# Mutations in a nanobody designed against a GDSL esterase/lipase

Target, GDSL esterase/lipase from Rhynchospora pubera: MERSVKFSLVELIDQGAKTVVVAGNIPIGCQPKYLIINGKSKGHSSYDPSTGCIEKYNRLSRHHNSLLLEAIKKLRIKYRDAKIIYADIYKPIIDFIRFPQRYGFTSKPLVVCCGTSHEFNWPGREYNWDLLRQCGTPNVTACQNPSTYVNWDGMCFTEATNRYVANSWLKGPYADPPILDASRHSLYGVAARYFLIELT

Starting nanobody, numbered sequentially along its chain: QVQLQESGGGLVQAGGSLRLSCAASGSIGRIIVSGWYRQAPGKEREFVAAILSNGRTYYADSVKGRFTISRDNAKNTVYLQMNSLKPEDTAVYYCAVLVRTRRDTTYWGQGTQVTVSS

All structures and effects on binding described here were computed rather than measured.

## Step 1: D104N

The CDR3 mutation D104N scored below the starting nanobody, which remained the working design. D104 had rested against target K33 and formed a salt bridge with it, whereas the variant could not be placed reliably on the target. Asparagine is similar in size but neutral, so the lost charge was the likely cause.

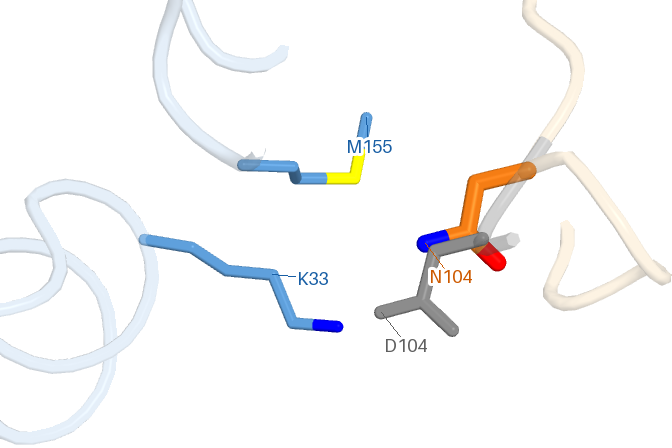
D104N near target K33 and M155, with the old side chain in gray, the new one in orange and target residues in blue. Throughout, dashed lines are the polar contacts of just the one model drawn; the description keeps to bonds found in a majority of the models.

## Step 2: N54D, R100K and T101G

Together, N54D in CDR2 and R100K and T101G in CDR3 were predicted to bind better, and all three were carried forward. R100 had sat near the similarly charged target K33, while K100 made no consistent contact. Position 54 went from grazing target I37 to grazing K42, and position 101 had no lasting contact in either form.

Elsewhere, binder R56, D61 and D104 gained hydrogen bonds to target I37, N121 and Q134, respectively, while binder A96 lost touch with target L132. Reduced repulsion or a more flexible loop may have helped, but no mutation could be credited individually.

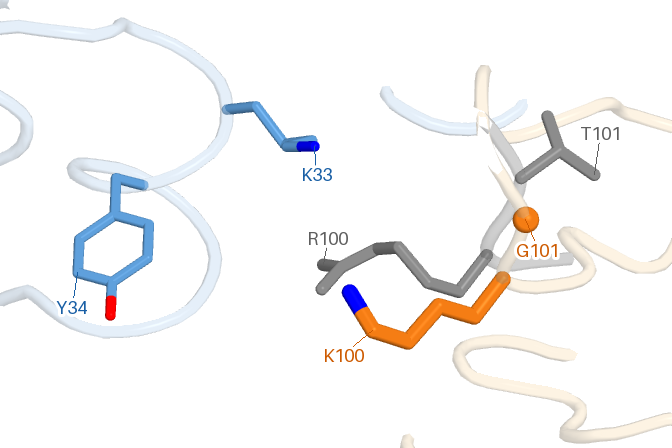
R100K and T101G beside target K33 and Y34.

## Step 3: L52F and D54Y

The CDR2 pair L52F and D54Y scored above the working design and replaced it. L52 had contacted only target W122, whereas F52 also reached I37, S41, P123 and L131. D54 had only skimmed target K42, but Y54 lay against S41 and K42 and hydrogen-bonded to the I37 backbone, a bond that binder R56 gave up. The aromatic rings probably covered this partly hydrophobic surface more completely, although their contributions were not separated here.

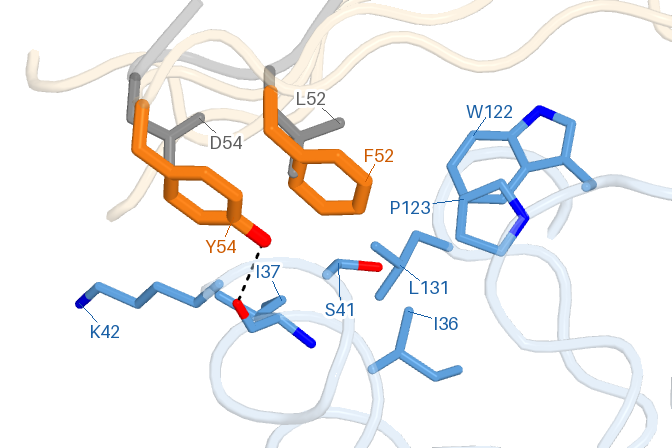
L52F and D54Y among target I37, S41, K42, W122, P123 and L131.

## Step 4: S34D and F52Y

With S34D in CDR1 and F52Y in CDR2, the nanobody was predicted to bind far worse, and neither was kept. No dependable model of the complex emerged. Binder S34 had been at the edge of target L132, and F52 had occupied a mostly nonpolar patch. Burying either a carboxylate or a hydroxyl in such surroundings could have been costly.

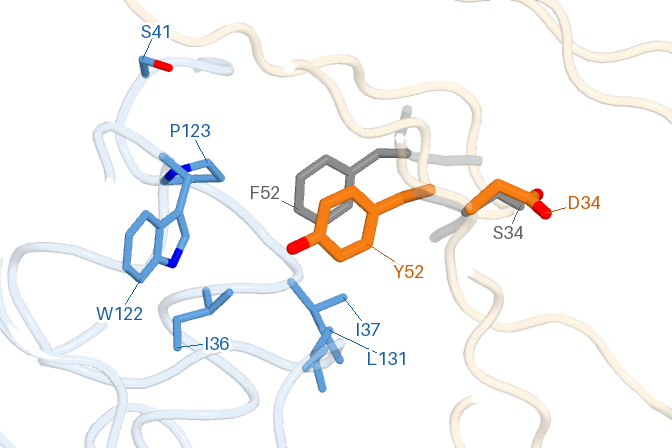
F52Y and S34D, shown with target I37, W122, P123 and L131.

## Step 5: Y54R

Y54R alone scored below the working design and was dropped. The arginine kept none of the tyrosine's contacts with target I37, S41 and K42, and nearby binder R56 and Y58 lost interactions with S41. The ring therefore appeared to support this part of the interface. A positive charge may also have been poorly suited to the neighborhood of target K42.

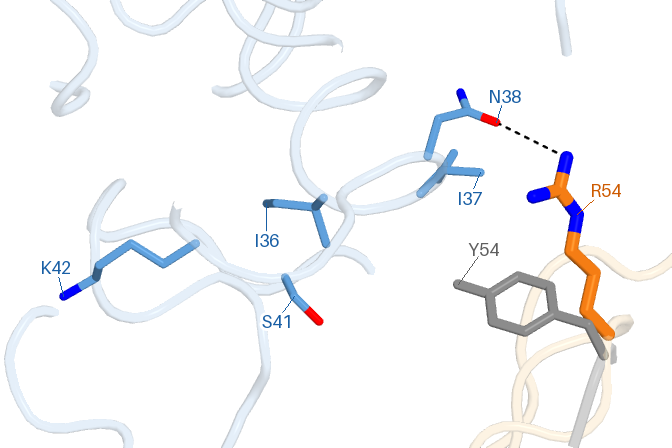
Y54R next to target I37, S41 and K42.

## Step 6: T106S

Predicted binding was better with T106S in CDR3, which entered the working design. T106 had simply leaned on target L132. S106 kept that contact, hydrogen-bonded to the L132 backbone, and engaged target Q134 through both packing and a backbone hydrogen bond.

Binder W108 also gained a hydrogen bond to the L132 backbone, and binder R103 gained a salt bridge with target D153 and contact with M155. Binder V33 lost contact with target W122. Removing threonine's methyl group plausibly let CDR3 settle closer to the target.

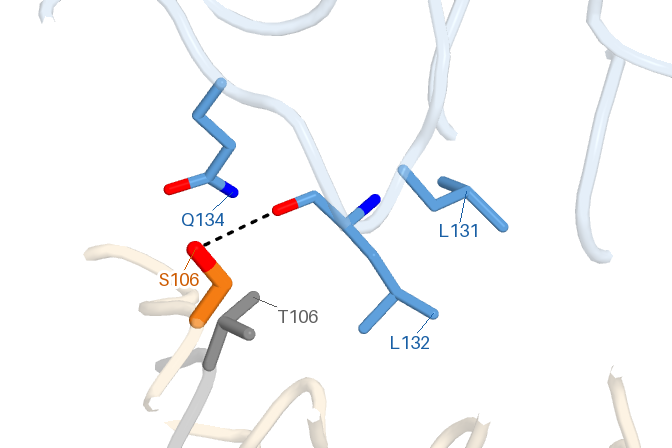
T106S alongside target L131, L132 and Q134.

## Step 7: Y54S and K100S

Combining Y54S with K100S gave a variant that scored below the working design, so both were discarded. S100 removed a positive charge that, in the current model, lay near target K33. However, S54 lacked the tyrosine's contacts with target I37, S41 and K42, and binder R56 and Y58 again lost their hold on S41. Any electrostatic relief was apparently too small to offset these losses.

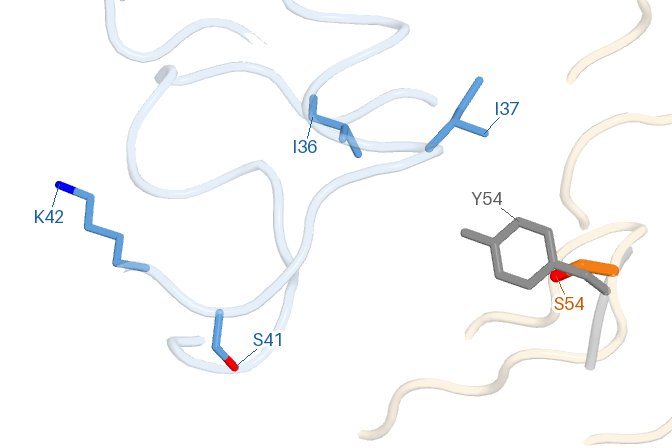
Y54S with target I37, S41 and K42.

## Step 8: R103S and S106D

The CDR3 mutations R103S and S106D scored far below the working design and were not retained. The variant's position on the target was uncertain. R103S removed the side chain that had paired with target D153, while S106D put a charge where serine had fitted against target L132 and Q134. Aspartate cannot donate a side-chain hydrogen bond to a backbone carbonyl, which may have mattered, but this step did not separate the two effects.

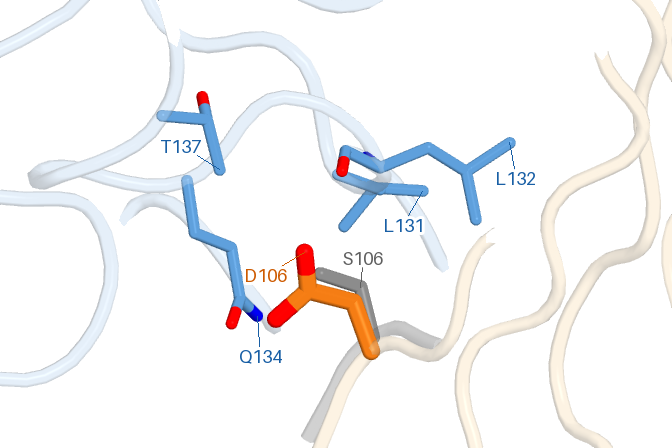
S106D near target L132 and Q134, with the variant overlaid on the earlier design's pose.

## Step 9: Y54G, Y59L and A96I

A variant carrying Y54G and Y59L in CDR2 and A96I in CDR3 was predicted to bind far worse and was set aside. G54 made no persistent contact, binder R56 and Y58 disengaged from target S41, and Y58 also left target W122. Position 59 still only brushed target N121, and I96 touched target L132 as alanine had. The contact losses pointed to the missing Y54 ring, although crowding by isoleucine could have contributed.

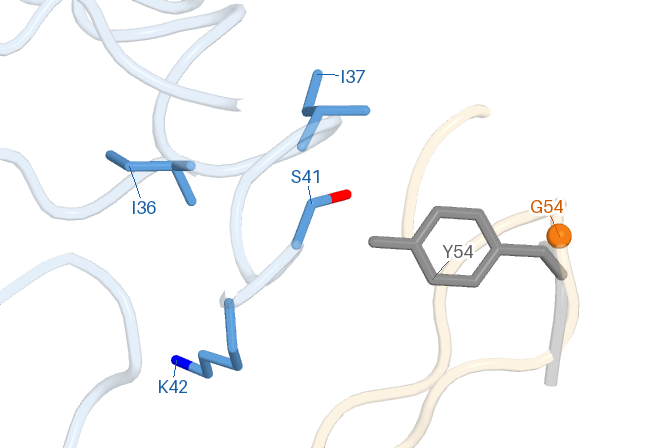
Y54G beside target I37, S41 and K42.

## Step 10: R56I, A96F and R102I

R56I in CDR2, with A96F and R102I in CDR3, scored far below the working design, which was left unchanged. The variant yielded no trustworthy binding geometry. The isoleucines replaced arginines that had hydrogen-bonded to the target S41 backbone and formed a salt bridge with target E198, respectively. F96 introduced a large ring where alanine already reached target L132. Lost polar contacts and crowding were both plausible causes.

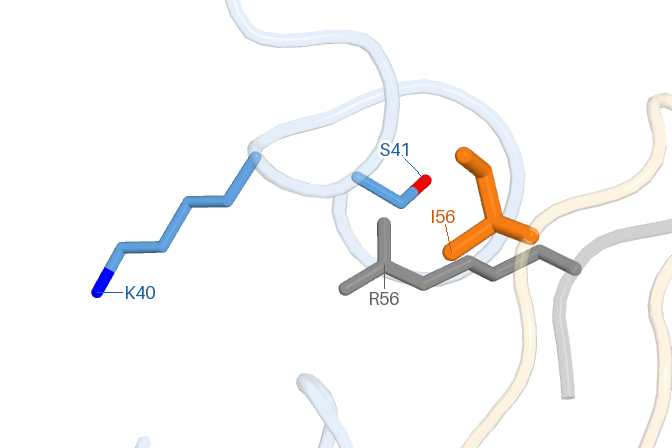
R56I near target K40 and S41.

## Step 11: V33T and S34T

Predicted binding was far worse for the CDR1 pair V33T and S34T, and both were rejected. The complex could not be modelled with confidence. V33 had nestled against target L131 and L132, so threonine would have brought a hydroxyl to a hydrophobic contact. T34 added a methyl group where serine had been just within reach of L132. Either change may have disturbed the fit around these leucines.

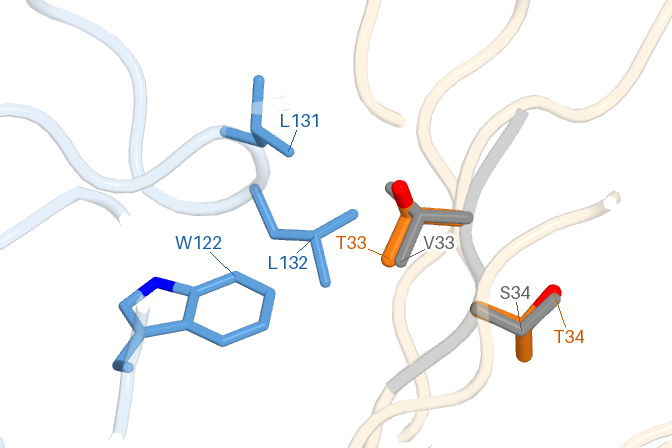
V33T and S34T near target W122, L131 and L132, with the variant superimposed on the earlier design's pose.

## Step 12: A50L, Y59F and L98V

The combination of A50L and Y59F in CDR2 with L98V in CDR3 scored below the working design and was not adopted. L50 and V98 retained their respective contacts with target W122 and L131, and each also reached L132. Position 59 remained peripheral. However, binder I32, R45 and F47 lost interactions with target I37, R133 and W122, respectively, suggesting that the local gains had compromised the wider fit.

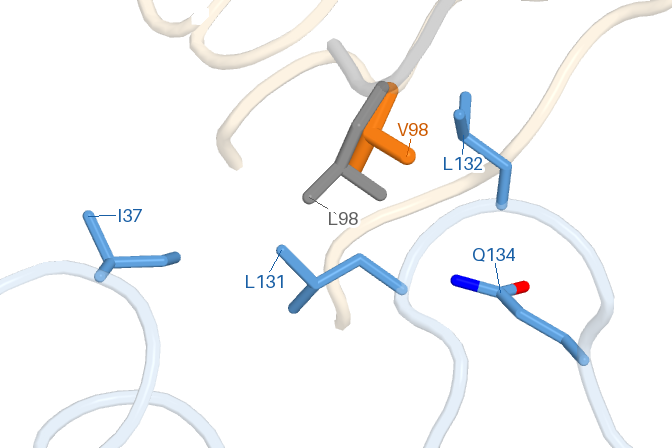
L98V among target I37, L131, L132 and Q134.

## Step 13: R103W and T105Q

With R103W and T105Q in CDR3, the nanobody scored about level with the working design, which stayed in place. W103 lost the arginine's salt bridge to target D153 and its contact with M155. Q105, like threonine, only skirted target Q134, and binder S106 no longer lay snugly against that residue. The contacts did not explain the unchanged outcome, but the R103 salt bridge appeared dispensable in this combination.

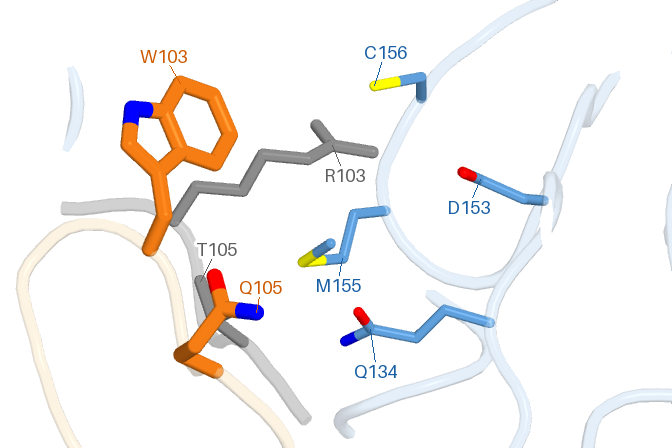
R103W and T105Q with target Q134, D153 and M155.

## Step 14: R56N

The single mutation R56N was predicted to bind worse, so arginine was retained. N56 preserved the hydrogen bond to the target S41 backbone but lost the packing against that residue. Arginine's long side chain thus seemed to supply useful surface contact in addition to its polar group.

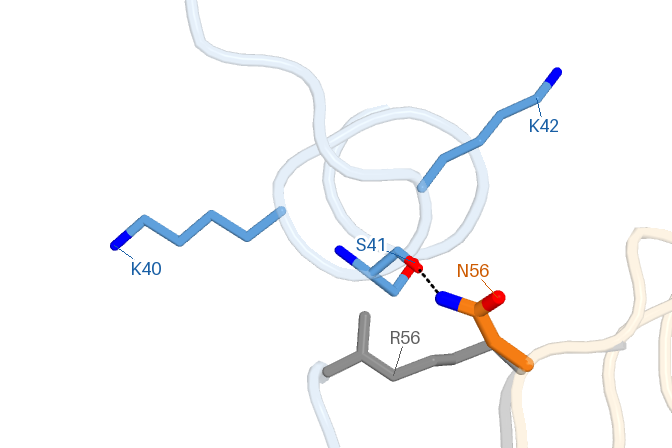
R56N beside target K40, S41 and K42.

## Step 15: Y54D, K100R and S106T

Restoring earlier residues through Y54D, K100R and S106T produced a variant that scored below the working design and was abandoned. D54 made only glancing contact with target K42, as did R100 with target I37 and T200. Binder F52 lost contact with target I37, and binder R56 and Y58 lost interactions with S41. T106 hydrogen-bonded to the target L132 backbone but missed Q134, suggesting that engagement of Q134 was what distinguished serine.

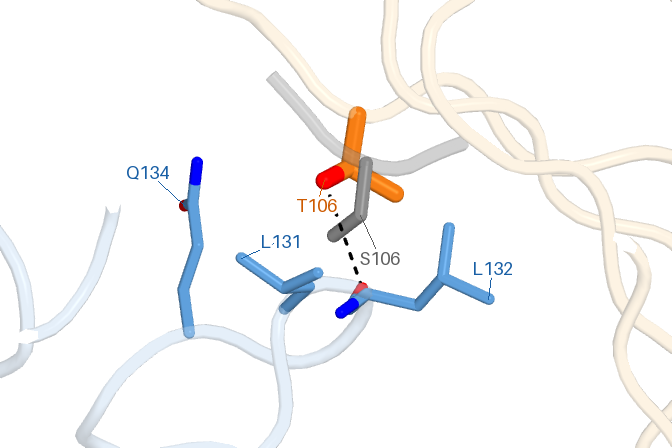
S106T near target L131, L132 and Q134.

## Step 16: Y58V

On its own, Y58V in CDR2 was predicted to bind worse and was not carried forward. Y58 had spanned target S41, W122 and P123. Valine kept P123 and touched N121 but reached neither S41 nor W122, and binder R56 lost its hydrogen bond to S41. The smaller side chain was probably unable to bridge these two parts of the target.

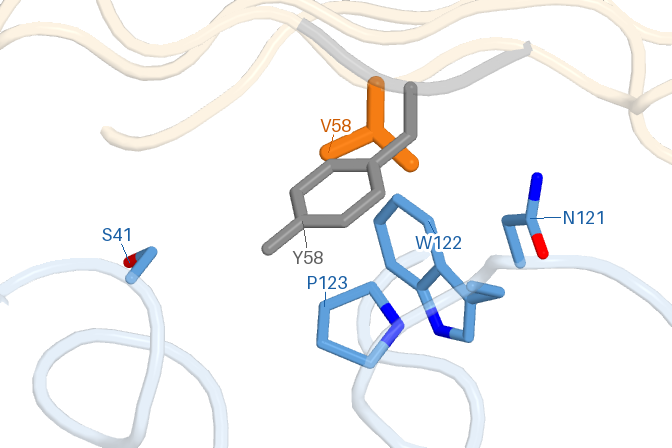
Y58V with target S41, N121, W122 and P123.

## Step 17: F52K, Y54G and Y58M

The CDR2 mutations F52K, Y54G and Y58M together scored far below the working design, and none was kept. K52 touched target I37 and hydrogen-bonded to its backbone, but lost W122, P123 and L131. G54 was disengaged, and M58 retained only target P123. Binder A50 and R56 also lost interactions with target W122 and S41, respectively. A lone new hydrogen bond apparently did little to replace the broad aromatic surface.

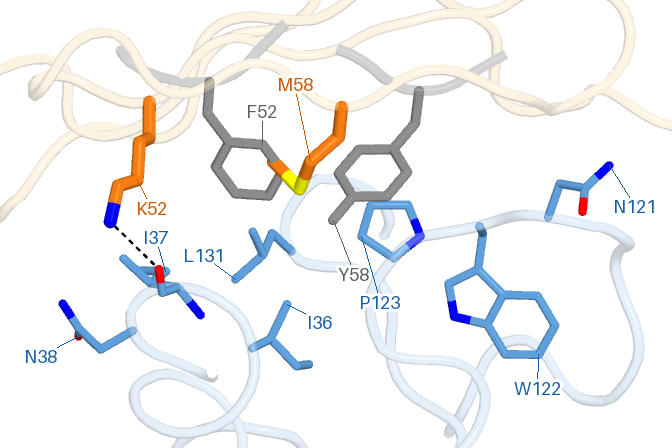
F52K and Y58M among target I37, W122, P123 and L131.

## Final design

The best design was the one reached in step 6, carrying L52F, N54Y, R100K, T101G and T106S relative to the start. It was predicted to bind far better than the starting nanobody, and its interface was modelled with confidence.

Final sequence: QVQLQESGGGLVQAGGSLRLSCAASGSIGRIIVSGWYRQAPGKEREFVAAIFSYGRTYYADSVKGRFTISRDNAKNTVYLQMNSLKPEDTAVYYCAVLVKGRRDTSYWGQGTQVTVSS

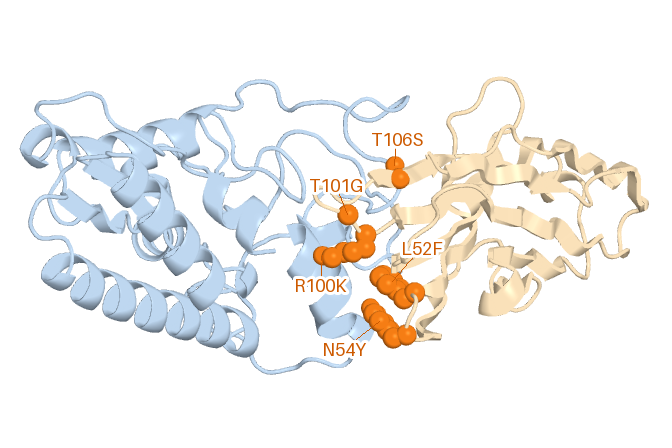
The final complex, with the target in pale blue, the binder in pale orange and side chains that differ from the start as orange spheres.

## What the predictions favored

The predictions favored aromatic coverage of the target surface formed by I37, S41, K42, W122, P123 and L131. Binder F52, Y54 and Y58 provided it, supported by the long R56 side chain against target S41. Single mutations showed the value of Y54, R56 and Y58, whereas F52 was changed only in combinations.

Around target L131 and L132, the preferred arrangement was nonpolar V33, A96 and L98, with small S34 and S106 on the binder. Serine outperformed threonine at 106 and also engaged target Q134. Framework Y37, R45, F47 and W108 extended the interface to target D130, R133 and W122, but were never varied.

Among the charged binder residues, acidic D104 opposite target K33 had the clearest support. The salt bridge from R102 to target E198 was not tested alone, and that from R103 to target D153 appeared optional.

The predictions argued against neutralizing D104, shortening R56, or replacing the tyrosines at 54 and 58 with small or charged residues. Added bulk or polarity near the target's two leucines also accompanied poor outcomes, although that evidence came mostly from combined mutations.